The target is an MD-2-related lipid-recognition domain-containing protein from Decapoda.

Target sequence: MRGFFLVLLCWAAADASTLFQDCGSVGSDVELNVEGCTMPPCQLKRGEVVDVNFKFTSSKDSTGLEIEALANIGGIEFPWVGIDTNGCHYTSCPISAGSHVDWTLPVEILNEYPAISVVVTFKLVDDSGSSQACALLPATII

Starting minibinder sequence: DLERIFERYRRYFRRQFRRNPRRYARAIERFIALFAPSPPHGGGPSPSDFSGWTPEERFDFFMDLMEDLFRRARRA

Modelled complex:
């Protein structure tokens, strides 16, 4: 058995990504990077703005891209109100099938939010209602 | 502002409840079981007595409970 591993780990690229659980992405090569977070639970400090970056290859043509960010509290999904849900403000629309989409949203962690642990679902939804990117991410609001 | 956030949540949850009433009725009952204090006075039946409540009464109680949770859980 030969176990030679010459790894030019693009460690910066791999470690720049945030570990997440896929929740039905129909796009491919999905990457998530939440600023300051590699391993969940991500610590989200109230009063701060956190950049959330998604990269993916689109599976279809789409005229638009809608951002959904949902926090599960007690079995109820609560939309994050501190975001702009029009993804076309953060990438060029229309999106072509097979194109690479690189998208960054500044997310304000509102002081009005409760200091609790939640699972956040991030979705980038195309004009057919499919989630091109879908990520489940444990987080703690502090 | 909290009032603006609560108004947005009220609008959002009215839409979700109308679209999937069975799903949200169960979710509301679980939420109430987790976070409800003593039954509120003067608003209607207690949480344990949901069989006598209209859907609108259940929704309004859920919204009141959610708003109270948000106010209490803020530690800024």
């Amino acid at each position: 058995m030969r176990g030679f591993f010459l790894v030019l780990l693009c460690w910066a690229a791999a470690d720049a990504s945030t570990l997440f659980q896929d929740c039905g992405s129909v796009g491919s090569d999905v990457e998530l990077n939440v600023e300051g977070c590699t391993m969940p639970p991500c610590q989200l400090k109230r009063g701060e703005v956190v950049d959330v970056n998604f990269k993916f290859t689109s599976s279809k043509d789409s005229t638009g891209l809608e951002i959904e960010a949902l926090a599960n509290i007690g079995g109820i999904e609560f939309p994050w109100v501190g975001i702009d849900t029009n993804g076309c403000h953060y990438t060029s629309c229309p999106i072509s099938a097979g194109s690479h989409v690189d998208w960054t949203l500044p997310v304000e962690i509102l002081n009005e939010y409760p200091a609790i642990s939640v699972v956040v679902t991030f979705k980038l939804v195309d004009d057919s209602g499919s989630s091109q990117a879908c990520a489940l991410l444990p987080a703690t609001i502090i | 502002d909290l009032e603006r956030i609560f108004e947005r949540y009220r609008r959002y949850f009215r839409r979700q409840f109308r679209r999937n009433p069975r799903r949200y009725a169960r979710a509301i009952e679980r939420f109430i079981a987790l976070f409800a204090p003593s039954p509120p006075h003067g608003g209607g039946p207690s949480p344990s007595d949901f069989s006598g409540w209209t859907p609108e009464e259940r929704f309004d109680f859920f919204m009141d409970l959610m708003e109270d949770l948000f106010r209490r859980a803020r530690r800024a």

All structures and binding effects described here were predicted by computation, not measured.

The first variant combined D1N, L34K and A73R and was a better predicted binder than the starting sequence. Near the end of the binder's third helix, Arg73 kept alanine's contact with target Pro114 and its backbone hydrogen bond to Ala115, and also reached Ile116. Binder Asn1, like the aspartate before it, only grazed target Glu112, while Lys34 lost most of leucine's contact with target Gly74. The longer reach of Arg73 may explain the gain, although it was not tested alone. This variant became the parent sequence.

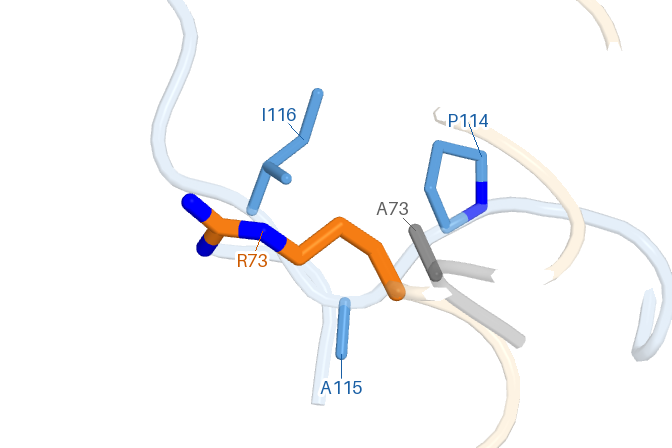
A73R is shown beside target Pro114, Ala115 and Ile116, with the old side chain gray, the new one orange and the target's residues blue. The close-ups each come from a single predicted structure, whose polar contacts are dashed; the text follows the consensus of the predictions, so the two can differ.

R30A with R74S gave a much poorer predicted binder, with no reliable placement on the target. Binder Arg30 had only brushed target Gly74, whereas binder Arg74 had packed against target Glu112 and hydrogen-bonded through its backbone to Arg46. Serine lacks the length and positive charge that suit a glutamate neighbor, making R74S the likelier cause.

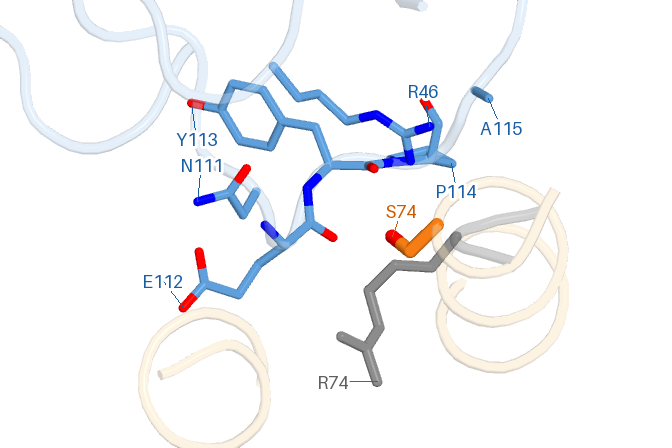
R74S is laid onto the parent's pose near target Arg46, Glu112 and Pro114.

The variant carrying F31M and F35Q was also a far poorer predicted binder. Both phenylalanines, on the binder's second helix, had covered target Ile73 and Gly74, and Phe31 extended to Ile76 and Phe78. No dependable pose remained, perhaps because flexible methionine and polar glutamine could not replace two flat rings on this nonpolar patch.

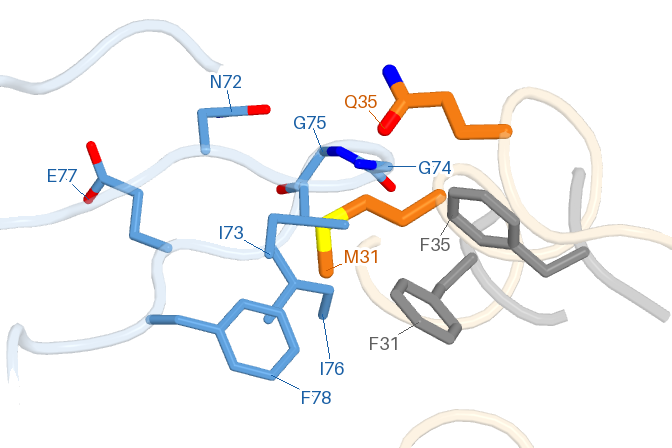
F31M and F35Q are laid onto the parent's pose beside target Ile73, Gly74, Ile76 and Phe78.

Substituting F13L and F70L together produced a much poorer predicted binder whose position was uncertain. From the binder's first and third helices, both rings had met target Phe78, with Phe13 also touching Ile76 and Phe70 touching Pro114. Leucine is still hydrophobic, so ring size or shape probably mattered at one or both positions.

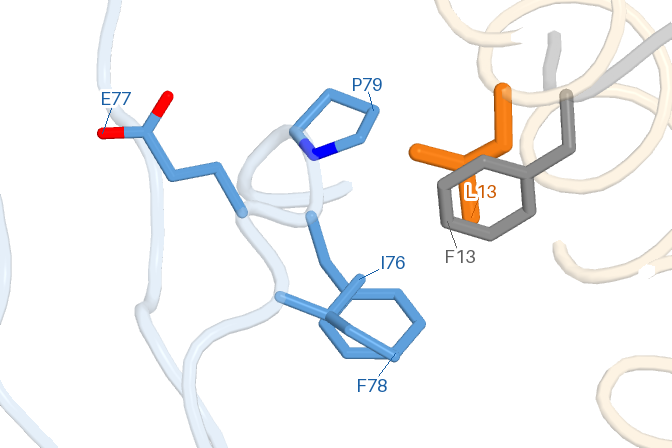
F13L is shown beside target Ile76, Phe78 and Pro79.

With R8W and R58K, the design became a better predicted binder. In the binder's first helix, Arg8 had contacted only target Val81, but Trp8 lay against both Val81 and Pro79. A broad indole ring suits such nonpolar side chains and plausibly supplied the gain, since binder position 58 made no consistent target contact with either residue. Both substitutions entered the parent sequence.

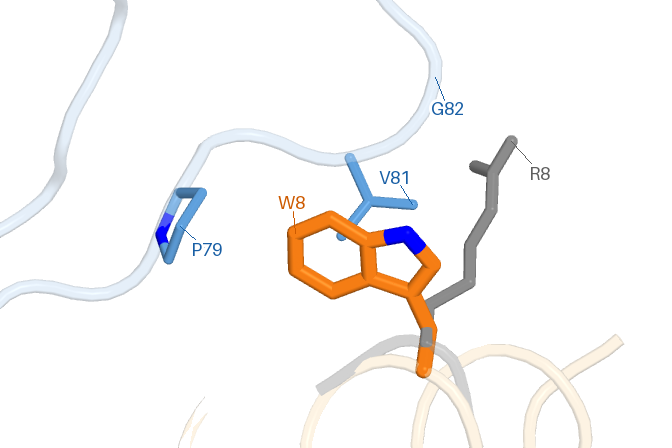
R8W is shown beside target Pro79 and Val81.

L2Y, Y12N and F70N made a far poorer predicted binder that could not be placed with confidence. Binder Leu2 had rested on target Glu112, Tyr12 on target Pro79, and Phe70 on target Phe78 and Pro114. Exchanging two rings for small, polar asparagines probably removed hydrophobic packing, and the tyrosine's effect could not be separated from theirs.

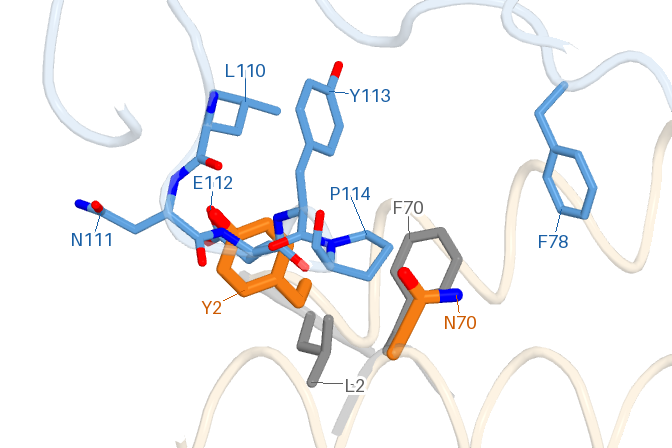
F70N and L2Y are laid onto the parent's pose near target Phe78, Glu112 and Pro114.

Pairing Y12F with R74A likewise yielded a much poorer predicted binder, without a trustworthy pose. Phenylalanine retained the ring that binder Tyr12 had set against target Pro79, but dropped its hydroxyl. Alanine removed most of the binder's Arg74 side chain, which had lain along target Asn111 and Glu112. Either loss could have contributed.

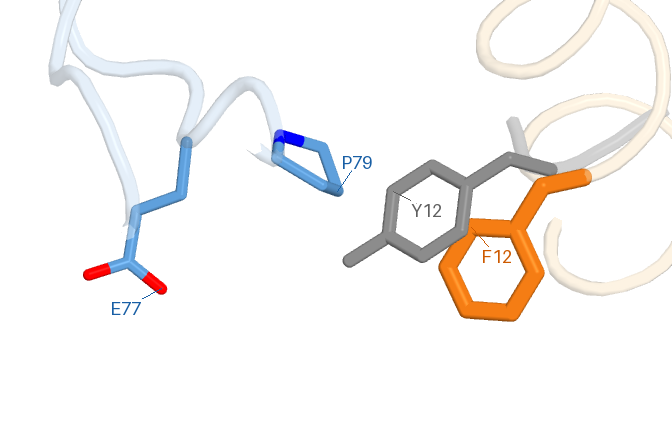
Y12F is laid onto the parent's pose beside target Glu77 and Pro79.

The L69T and R74L variant was a far poorer predicted binder and had no well-defined interface. Binder Leu69 had made only glancing contact with target Ile73 and Pro114. Leucine at binder position 74 offered bulk but no charge toward target Glu112, again suggesting a need for arginine, though threonine may also have weakened the third helix.

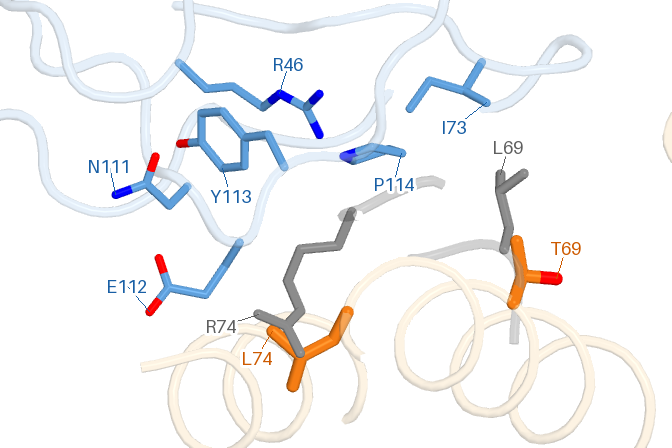
R74L and L69T are laid onto the parent's pose near target Ile73, Glu112 and Pro114.

Y9F plus A27F resulted in a much poorer predicted binder, and its pose was unresolved. Binder Tyr9 had packed against target Phe78, Pro79 and Val81 while hydrogen-bonding to the Pro79 backbone, a bond that phenylalanine's side chain cannot make. On the binder's second helix, a ring replacing Ala27 may also have crowded the adjacent target Ile76.

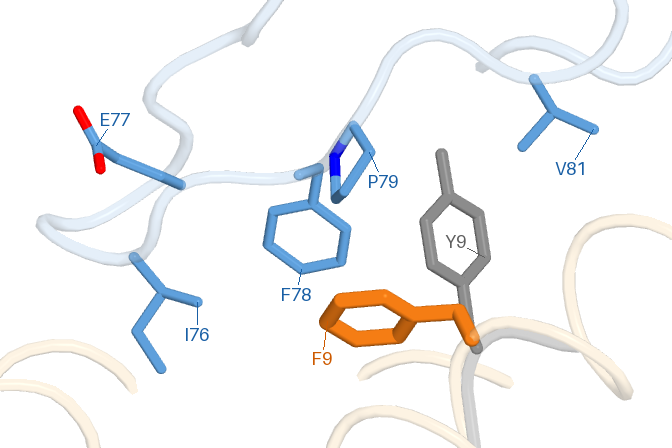
Y9F is laid onto the parent's pose beside target Phe78, Pro79 and Val81.

L2M and I5L, near the start of the first helix, together gave a better predicted binder. Binder Met2 preserved leucine's contact with target Glu112. Binder Ile5 had packed only on Glu112 in the parent, whereas Leu5 also met target Val81 and Tyr113. Leucine branches farther from the backbone and may have filled this space better, though Met2 could share the credit. Both were carried into the parent sequence.

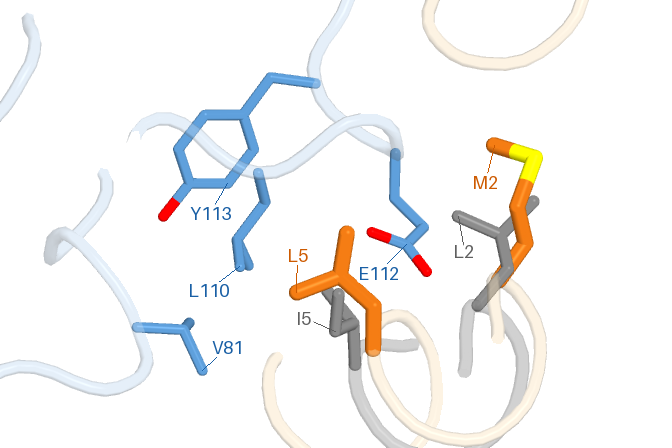
I5L and L2M are shown beside target Val81, Glu112 and Tyr113.

A far poorer predicted binder came from Y9V with R73W, and no convincing pose emerged. Valine lacked both the ring and the hydroxyl that binder Tyr9 had presented to target Pro79. Rigid tryptophan may also have fitted poorly where the binder's flexible Arg73 had stretched across target Pro114 and Ile116.

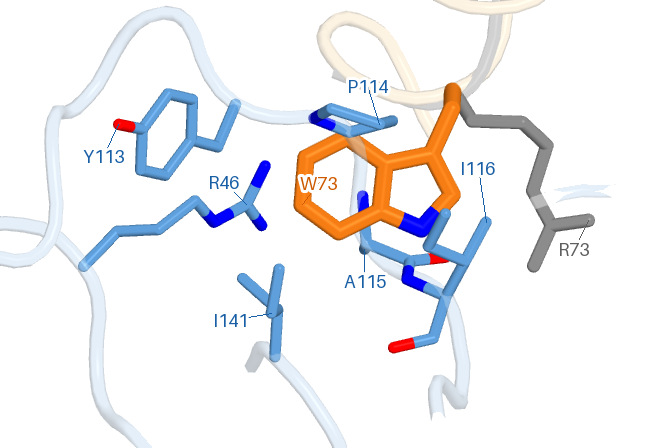
R73W is laid onto the parent's pose beside target Pro114, Ala115 and Ile116.

Combining N1S, F13L and A27K gave a much poorer predicted binder, with uncertain placement. Binder Asn1 had hydrogen-bonded to target Glu112 through its backbone, which serine could in principle still do. Binder Phe13 again lost the ring that covered target Ile76 and Phe78, and lysine put a charge where Ala27 had lightly touched Ile76. Either change could have disturbed this hydrophobic patch.

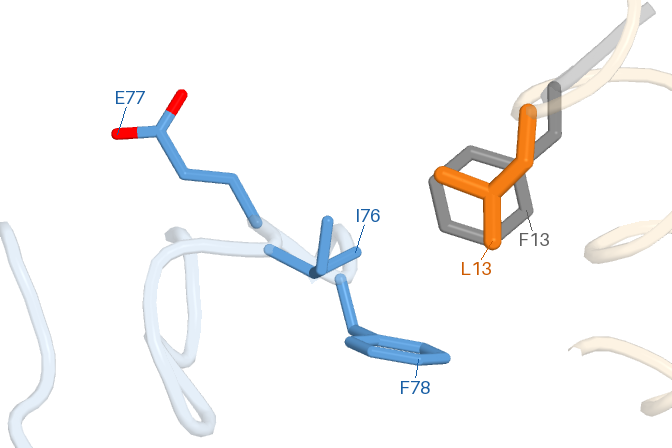
F13L is shown beside target Ile76, Glu77 and Phe78.

When Y12F was paired with P55E, the result was a far poorer predicted binder lacking a reliable pose. Binder Tyr12 had packed on target Pro79 with no hydrogen bond to the target, and Pro55, in the third helix, had no stable target contact. These contacts did not explain so large a loss.

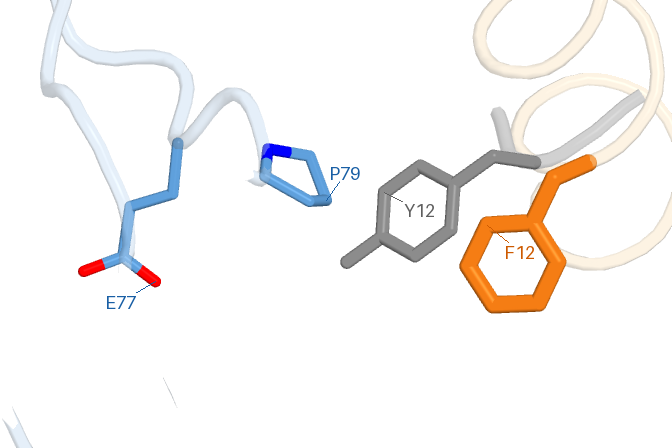
Y12F is laid onto the parent's pose near target Glu77 and Pro79.

Y9I and Y12H made the design a much poorer predicted binder, its interface undetermined. The two binder tyrosines had both packed on target Pro79. Isoleucine could not reproduce Tyr9's hydrogen bond, and histidine offered a smaller, more polar ring, so the hold on that proline probably suffered.

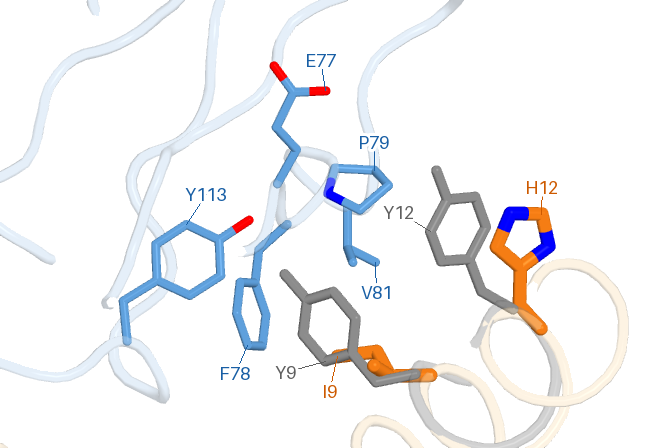
Y9I and Y12H are laid onto the parent's pose beside target Phe78, Pro79 and Val81.

The variant with N1H and F70K was a far poorer predicted binder and settled into no clear pose. Binder Phe70 had bridged target Ile73, Phe78 and Pro114. Replacing its ring with a charged chain among these nonpolar residues seemed more damaging than changing binder Asn1, whose bond to target Glu112 used the backbone.

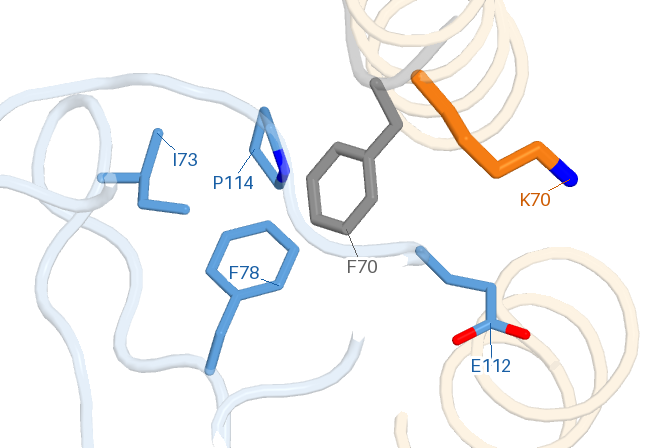
F70K is laid onto the parent's pose beside target Ile73, Phe78 and Pro114.

F13I together with R74L produced a much poorer predicted binder that could not be reliably positioned. Isoleucine, like leucine, lacked binder Phe13's flat face for target Ile76 and Phe78. The loss of binder Arg74 also removed a positive charge beside target Glu112, so either substitution might have been responsible.

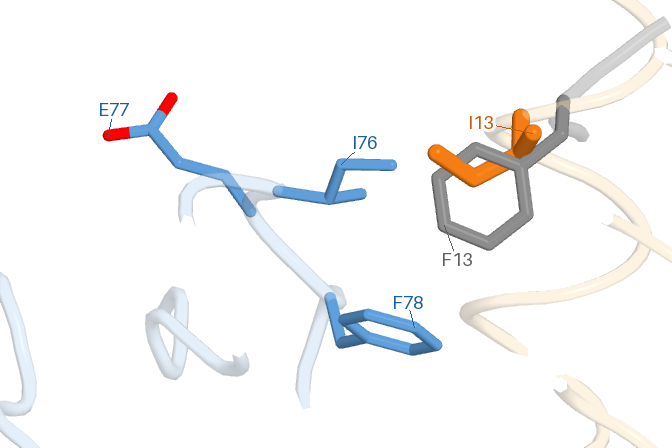
F13I is laid onto the parent's pose beside target Ile76 and Phe78.

Introducing N1E, Y12W and A27V gave a far poorer predicted binder, with no credible pose. Glutamate at the binder's N-terminus may have been repelled by target Glu112, which Asn1 had bonded. Tryptophan and valine added bulk where binder Tyr12 had met target Pro79 and Ala27 had grazed target Ile76, possibly disturbing the fit.

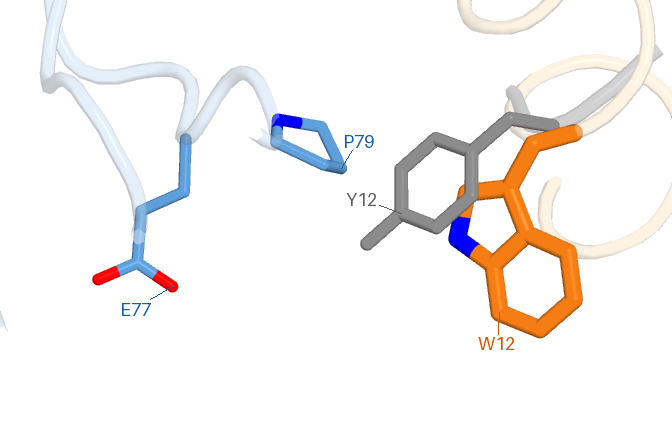
Y12W is laid onto the parent's pose beside target Glu77 and Pro79.

The best design carried D1N, L2M, I5L, R8W, L34K, R58K and A73R. It was a far better predicted binder than the starting sequence, with a confidently modelled interface.

Final sequence: NMERLFEWYRRYFRRQFRRNPRRYARAIERFIAKFAPSPPHGGGPSPSDFSGWTPEEKFDFFMDLMEDLFRRRRRA

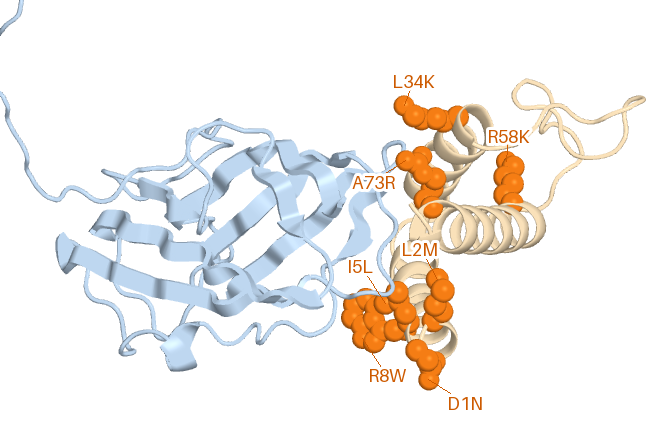
The final complex is shown with the target pale blue, the binder pale orange and the side chains that differ from the start as orange spheres.

The predictions favored aromatic cover over the target's Ile73, Gly74, Ile76 and Phe78, supplied by binder Phe13, Phe31, Phe35, Phe62 and Phe70, with Met66 alongside. At target Pro79 they favored binder Tyr9, with its hydrogen bond to the backbone, flanked by Trp8 and Tyr12. Along the target loop from Glu112 to Ile116, they favored Met2 and Leu5 from the binder's first helix and the long side chains of Arg73 and Arg74 from its third.

Gains accompanied wider contact at binder positions 5, 8 and 73 while the original aromatic residues stayed intact. The predictions argued against replacing those rings, even conservatively, removing Arg74 or enlarging Ala27. Every variant changed several residues, so these preferences at individual positions remain inferences.